User: What surface of the target does the binder cover? The target is a bacterial ribosomal-protein-alanine N-acetyltransferase, and the binder is an 84-residue minibinder.

Target: MNAKVDVNNIFIESSRLILRAYGEEDLNDFFEYASEKGVGEMAGWNHHKNIEETKSVLKMFLNERKTLAIVYKENKKVIGSIGIEYIREEMLDEEYEKLLGREIGYVLAKKYWGQGIMTEALNELIRYLFLNEKYDFLTLCHSRNNYRSQRVAEKCKFTFIKEEKIKNSSGKNEIMKVYLLENIDKNKF

Starting binder: LRMTPEEFFEELLRAIESGEFGKSPHGYRMLDPALSLVDHGIPPEKVLAALELLYENNKDDPDFQEAIEEIIRMVERMKRYQEQ

Predicted starting complex, target first:
């Protein structure tokens, strides 16, 4: 089952990053990375054509309350996002039906790639969701050829479980690698 | 841009009724607002009625109808969970 989330209640700090809900003031930073070719495409959506498209997506983020901004402390810019997304329940065995989880999706501006930033962000979010929110598990999907996302999943201790054909946000069918991370500490009394 | 769940639901419903809802670069993500509305307190029955209207309004687009059916099933599961 999909756990409830309200990112308005989340503030996570790491050595280099802040993870928080988006605000209206984030529009220009969001447009900057979302309009860069190759950023959204790695997560299955087309880069934004204009700021009005970004504004409509920002409106959805604000009202869905499931997407975190990744803020880089050094320059205070929003440099990417982490979505705490709904799991398509056909993707997991029936034993997970009574367990609480979410699917993780993310993007990062290209200039911050190769610096361990996404691994840092995800590890802090995983810790928060497992310890504070008592999630039982998380899933993560990426396209078969997305080796950067594969490396991030491995560094965050996700386990590959299957490939599946999935229609992405752009309407294209892609072969996706599906990963699982279980909360082994939930059995502590 | 920020709304109450009730305001957000009414905007969604108006978009469906006007025929403006449906296609975006983030197609599946556009339907995620329906799930979020249930999570944030909109009765599942109201959300299901809106999704059924959207389904009926898009008979020309089988792929979109399939996406709507998936979201309907997810809302129905959320409703059953609330009733336990």
């Amino acid at each position: 089952m999909n756990a409830k989330v309200d990112v308005n209640n989340i503030f996570i700090e790491s050595s280099r990053l802040i993870l928080r809900a988006y605000g209206e003031e984030d529009l220009n930073d969001f447009f900057e990375y979302a309009s860069e070719k190759g950023v959204g495409e790695m997560a299955g959506w087309n880069h934004h054509k204009n700021i009005e498209e970004t504004k409509s997506v920002l409106k959805m983020f604000l009202n869905e309350r499931k997407t975190l901004a990744i803020v880089y402390k050094e320059n205070k810019k929003v440099i990417g996002s982490i979505g705490i997304e709904y799991i398509r329940e056909e993707m997991l065995d029936e034993e997970y039906e009574k367990l609480l989880g979410r699917e993780i999706g993310y993007v990062l501006a290209k200039k911050y790639w190769g610096q361990g930033i996404m691994t840092e962000a995800l590890n802090e979010l995983i810790r928060y969701l497992f310890l504070n929110e008592k999630y039982d598990f998380l899933t993560l999907c990426h396209s078969r050829n997305n080796y950067r996302s594969q490396r991030v999943a491995e560094k965050c201790k996700f386990t590959f479980i299957k490939e599946e054909k999935i229609k992405n946000s752009s309407g294209k069918n892609e072969i996706m690698k599906v990963y699982l991370l279980e909360n082994i500490d939930k059995n502590k009394f | 841009l920020r709304m109450t769940p009730e305001e957000f639901f009414e905007e969604l419903l108006r978009a469906i009724e006007s025929g403006e809802f449906g296609k975006s670069p983030h197609g599946y993500r556009m339907l995620d607002p329906a799930l979020s509305l249930v999570d944030h307190g909109i009765p599942p029955e109201k959300v299901l009625a809106a999704l059924e209207l959207l389904y009926e309004n898009n008979k020309d687009d089988p792929d979109f109808q399939e996406a709507i059916e998936e979201i309907i099933r997810m809302v129905e599961r959320m409703k059953r969970y609330q009733e336990q």

Model: It covers the target's helix around Lys59 to Glu64, the loop after it, and a neighboring patch around Tyr86. None of these binders has been made or assayed, so structures and binding effects alike are predictions. Each step makes substitutions in the template, meaning the best binder so far.

User: Pro25Val/Asp32Glu/Asp39Ser: keep or toss, binding-wise?

Model: Toss; predicted binding worsens. In helix 2, Ser39 loses aspartate's salt bridge to target Arg102 and hydrogen bond to Tyr86, a likely cost. Glu32 still pairs with target Lys66, and loop residue Val25 makes no lasting contact.

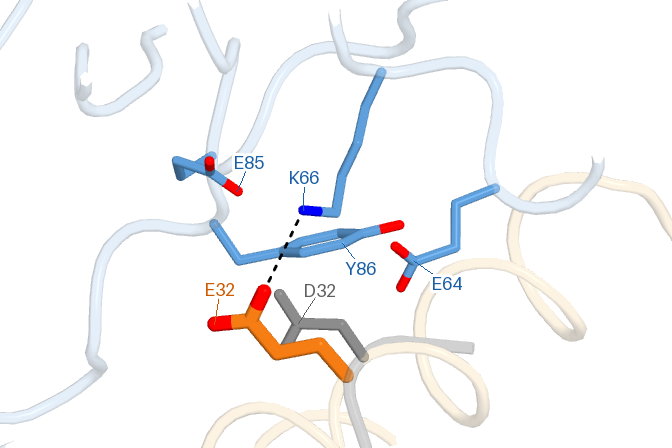
Asp32Glu near target Glu64, Lys66 and Glu85, with the old side chain gray, the new orange and target residues blue. Here and below, any dashes link polar atoms that lie close in one sampled model; some don't hold up in repeat predictions, and the text doesn't count them.

User: Briefly: His26Phe/His40Phe and binding?

Model: No appreciable predicted effect, so the template stays. Loop residue Phe26 adds target Met60 to its Val57 contact. In helix 2, Phe40 still lies against target Asp6 and Arg65 but cannot make histidine's hydrogen bond to the Glu64 backbone.

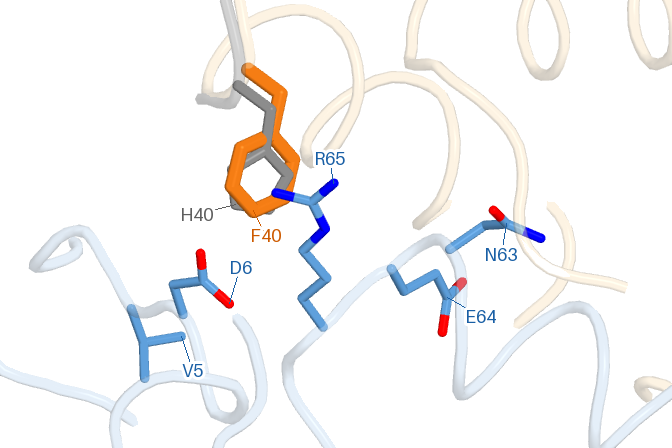
His40Phe beside target Asp6, Glu64 and Arg65.

User: Which direction does affinity move with Pro25Tyr/Arg29Lys/Ser36Asn?

Model: Nowhere much, as modelled. In helix 2, Asn36 adds a hydrogen bond to the target's Glu64 backbone and Lys29 reaches Glu85, while Tyr25 finds no partner. Binder Asp32 loses its bridge to target Lys66, perhaps cancelling those gains.

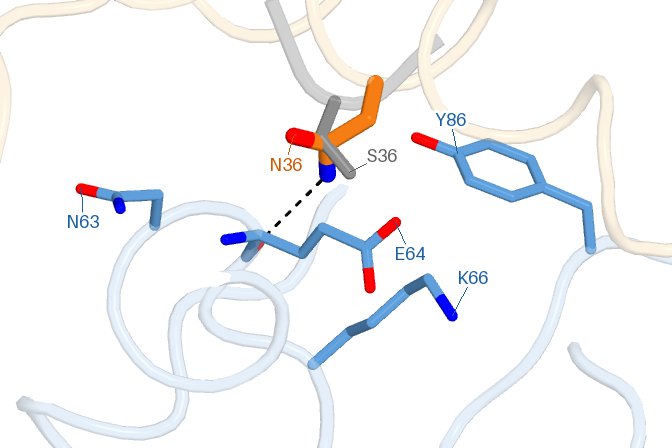
Ser36Asn with target Glu64, Lys66 and Tyr86.

User: Keep or toss Leu1Glu/Pro25Asn/His40Glu?

Model: Either; predicted binding holds level, and the template stands. Glu1 abandons leucine's packing against target Lys55, Leu58, Lys59 and Leu62, and sits near like-charged Glu24. Possibly compensating, Asn25 hydrogen-bonds to target Asn46 and Glu53, and Glu40 pairs with Arg65 and Lys66.

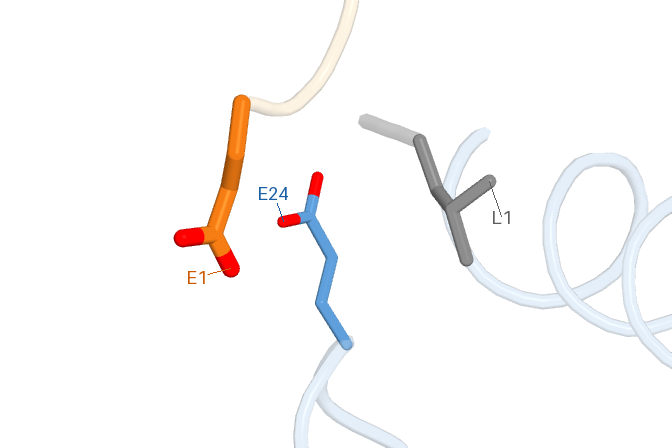
Leu1Glu near target Glu24, with the old binder overlaid on the new pose.

User: In short, what does Leu35Phe/Arg77Tyr do to binding?

Model: It impairs predicted binding. In helix 4, uncharged Tyr77 still touches target Met1 and Glu89 but forfeits the salt bridge to Glu89. In helix 2, Phe35 retains leucine's contacts with target Tyr86, though binder Asp39 stops packing there. Either substitution could be responsible.

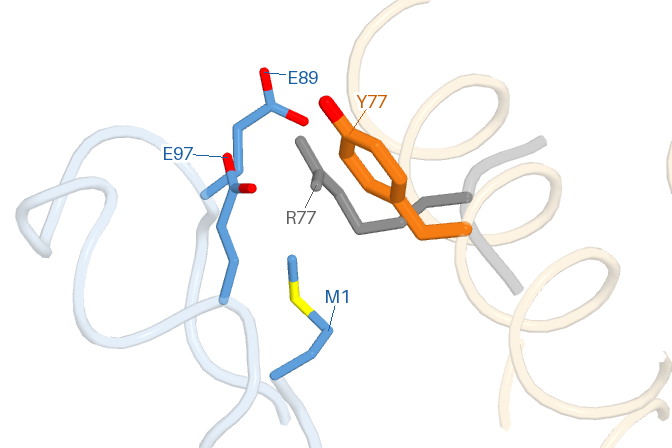
Arg77Tyr among target Met1, Glu89 and Glu97.

User: Which way does affinity go with Pro33Ser/Asp63Glu?

Model: Upward, by prediction, making this the new template. Pro33 in helix 2 only rested against target Glu64; serine, with a hydroxyl and a free backbone NH, adds hydrogen bonds to it. In helix 4, Glu63 loses aspartate's bridge to target Lys167, while binder Tyr28 settles against Lys167, Ser170 and Gly171. Serine is a plausible contributor, though not isolated.

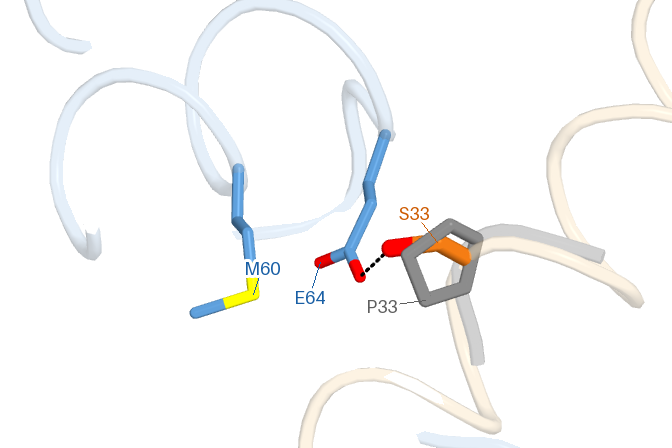
Pro33Ser beside target Met60 and Glu64.

User: Arg2Tyr/Ser36Ala/Glu70Gly: keep or toss?

Model: Either; computed binding barely changes, so none carries forward. Near the N-terminus, Tyr2 retains target Leu62 but drops a hydrogen bond to Tyr22's backbone. Ala36 preserves serine's backbone bond to target Tyr86. Gly70 in helix 4 sheds both a bridge to target Arg88 and an unfavorable approach to Glu90.

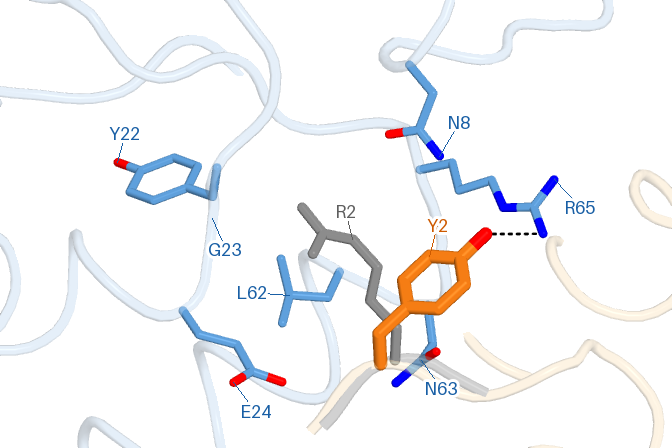
Arg2Tyr near target Tyr22, Glu24 and Leu62.

User: Briefly: Leu35Trp/Ser36Ile and binding?

Model: Predicted binding suffers badly. Both positions lose their backbone hydrogen bonds to target Tyr86, with Trp35 now against Arg102 and Ile36 against Lys66. The added bulk probably keeps helix 2 from seating as before.

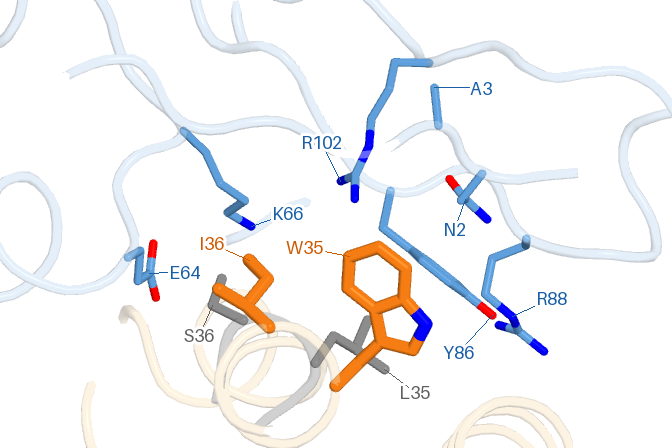
Leu35Trp/Ser36Ile with target Lys66, Tyr86 and Arg102.

User: Where does affinity move with Arg2Ala/Tyr81Phe?

Model: It is expected to stay put, as does the template. Ala2 gives up the bond to target Tyr22 and only grazes Leu62, suggesting arginine contributes little here. In helix 4, Phe81 meets target Met1 as tyrosine did.

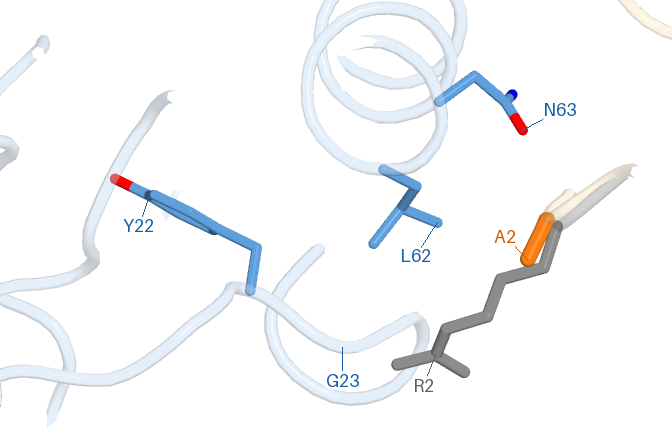
Arg2Ala near target Tyr22 and Leu62.

User: Phe8Tyr/His40Phe/Tyr81Arg: keep or toss?

Model: Keep; predicted binding improves, and all three enter the template. Arg81 trades contact with target Met1 for salt bridges to Glu89 and Glu97, and binder Arg77 now pairs with Glu90. Tyr8 in helix 1 stays against target Asn63, while Phe40 lies on Asp6 and Arg65. His40Phe earlier belonged to a neutral pair, so charge matching is the likelier, though unproven, explanation.

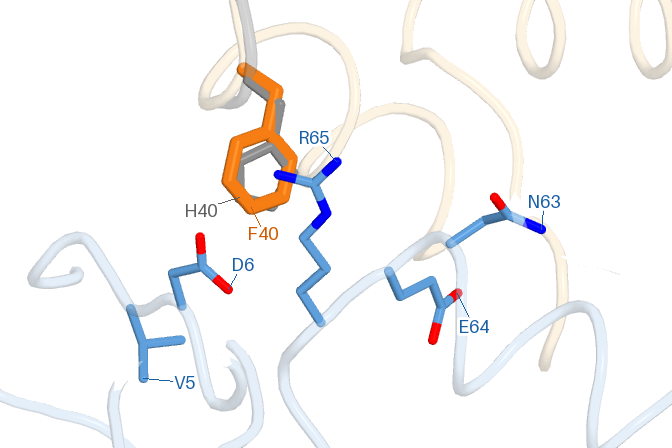
His40Phe with target Val5, Asp6 and Arg65.

User: In brief, how does Tyr8Leu/Arg29Tyr/Arg73Lys affect binding?

Model: It impairs it, in the model. Tyr29 lies against target Met60 and Phe61 but loses arginine's bridge to Glu64 and backbone bond to Ser169. Lys73 in helix 4 no longer bridges to target Glu90, while Leu8 still touches Asn63. The lost charge pairs may explain the decline.

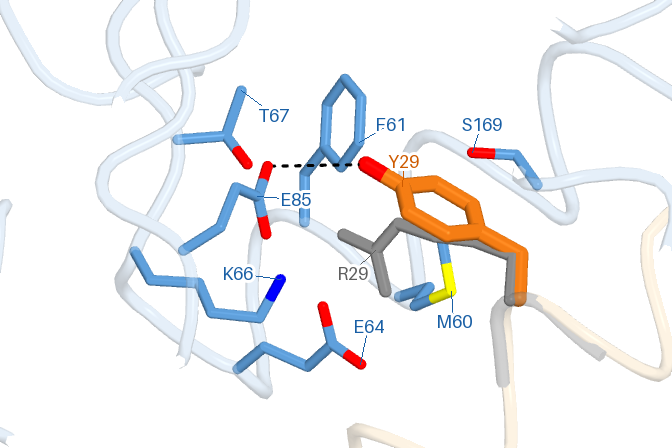
Arg29Tyr near target Met60, Phe61, Glu64 and Ser169.

User: Which direction does affinity take with Ser33Asp/Glu66Asp/Met74Ala?

Model: Steeply downward in the prediction, although the binder cannot be placed reliably, leaving its new contacts unknown. Asp33 would put a negative charge against target Glu64, where serine donated hydrogen bonds, so repulsion is plausible. Binder Glu66 and Met74 in helix 4 only brushed the target, but could matter to the fold.

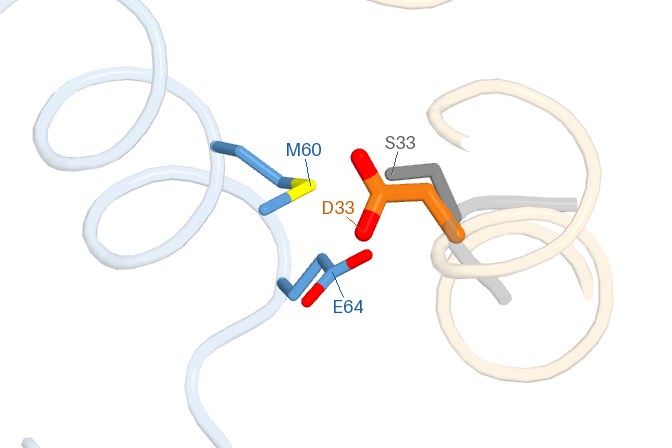
Ser33Asp near target Met60 and Glu64, with the variant overlaid on the earlier design's pose.

User: Keep or toss Arg2His/Glu63Arg?

Model: Either; predicted binding is essentially unaffected, and the template remains. His2 touches target Glu24 and Leu62 without the Tyr22 bond. Arg63 gains a hydrogen bond to the target's Gly171 backbone, which glutamate merely skimmed. Both positions seem tolerant.

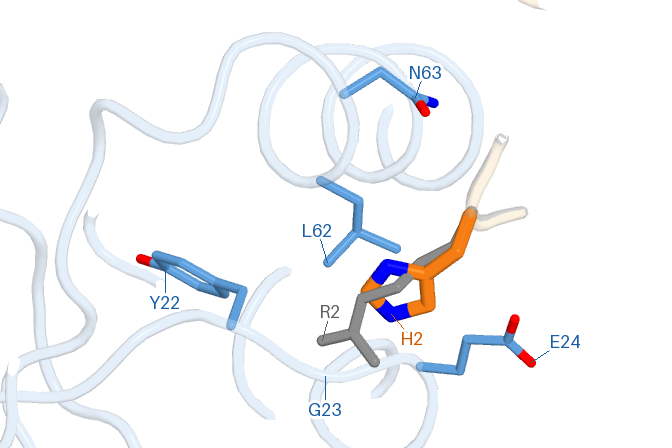
Arg2His beside target Tyr22, Glu24 and Leu62.

User: Briefly: Asp32Glu/Ser33Thr and binding?

Model: No real predicted effect, so neither is adopted. Glu32 retains the bridge to target Lys66 and remains near like-charged Glu85. Thr33 has a hydroxyl too, and reproduces serine's hydrogen bonds to target Glu64.

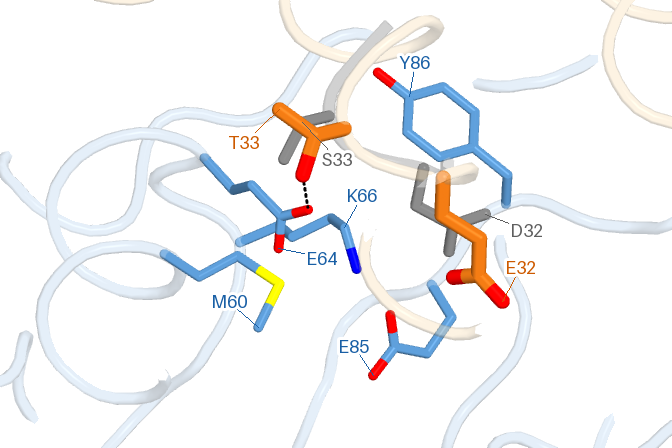
Asp32Glu/Ser33Thr with target Glu64, Lys66 and Glu85.

User: Which way does affinity move with Leu35Arg/Arg73Glu/Arg77Lys?

Model: Downward, as computed. Glu73 reverses the charge that paired with target Glu90 and loses the contact, while Lys77 switches from Glu90 to Glu89. Arg35 holds on to target Tyr86, but binder Asp32 and Glu70 lose their bridges. Weaker charge pairing is a reasonable suspect.

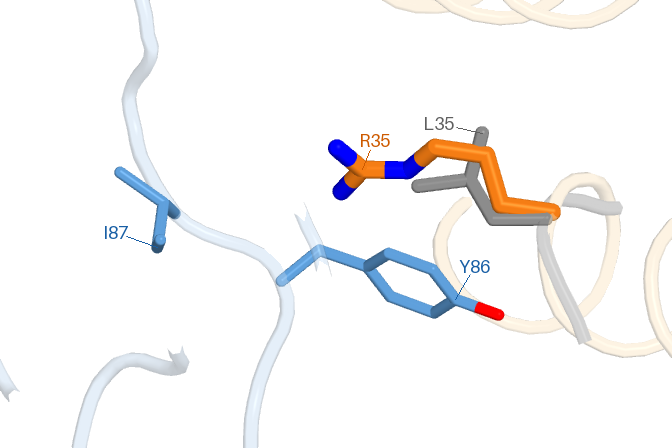
Leu35Arg beside target Tyr86 and Ile87.

User: Leu35Phe/Phe40Pro: keep or toss?

Model: Toss; predicted binding worsens greatly. Pro40 lets go of target Asp6 and Arg65, and binder residues 35 and 36 lose their backbone bonds to Tyr86. Phe35 retained its bond when paired with Arg77Tyr, so proline may be distorting helix 2.

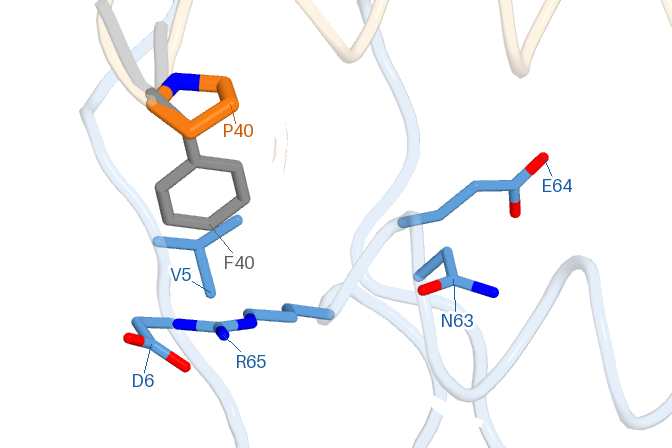
Phe40Pro near target Asp6 and Arg65.

User: In short, Met3Leu/Glu11Lys/Leu35His and binding?

Model: It severely impairs modelled binding. Lys11 in helix 1 reverses the charge that paired with target Lys59, and loop residue Leu3 loses methionine's packing on that same lysine. His35 touches target Asn2 and Tyr86 but lacks the backbone bond. Any of these losses could contribute.

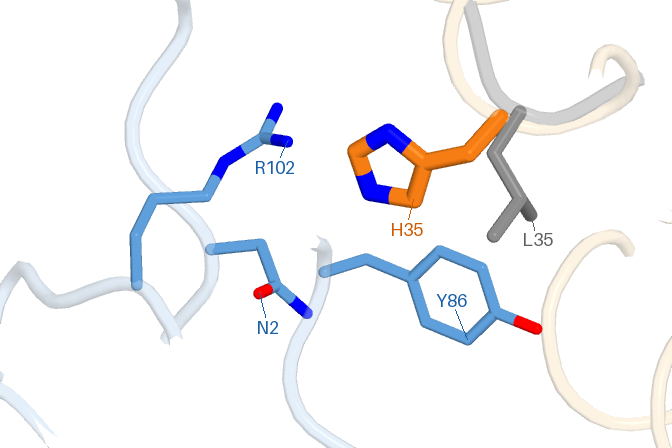
Leu35His among target Asn2, Tyr86 and Arg102.

User: Which design comes out best, and what does this target want from a binder?

Model: The best carries Phe8Tyr/Pro33Ser/His40Phe/Asp63Glu/Tyr81Arg. It is predicted to bind better than the start, with a confidently modelled interface.

Final binder: LRMTPEEYFEELLRAIESGEFGKSPHGYRMLDSALSLVDFGIPPEKVLAALELLYENNKDDPEFQEAIEEIIRMVERMKRRQEQ

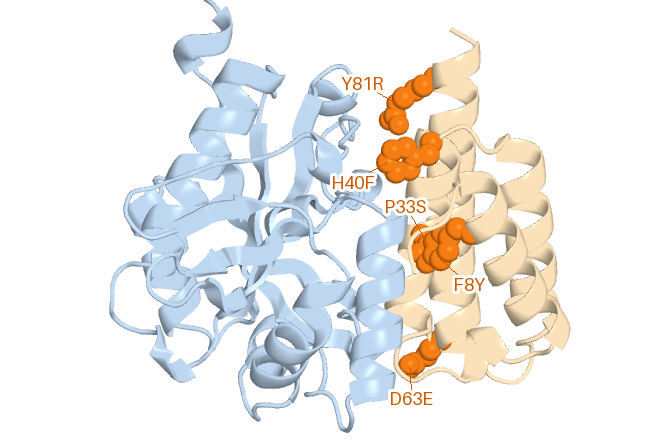
The final complex, with the target pale blue, the binder pale orange and side chains that differ from the start as orange spheres.

Substitutions came in groups, so individual credit is inferred. The predictions favor a closely seated helix 2, with a small hydroxyl side chain at 33 and Arg29 facing target Glu64, and Asp39 pairing with target Arg102. Leu35 and a compact residue at 36 support backbone bonds to target Tyr86; every design replacing Leu35 fared worse. Phenylalanine at 40 fits against target Asp6 and Arg65.

On either side, they favor complementary charge: binder arginines at 73, 77 and 81 facing target Glu89, Glu90 and Glu97, and binder Glu11, with Met3 nearby, facing target Lys59. Binder positions 2 and 63 appear permissive. The predictions argue against added bulk at both 35 and 36, proline at 40, an acid at 33, and charge reversal at 11 or 73.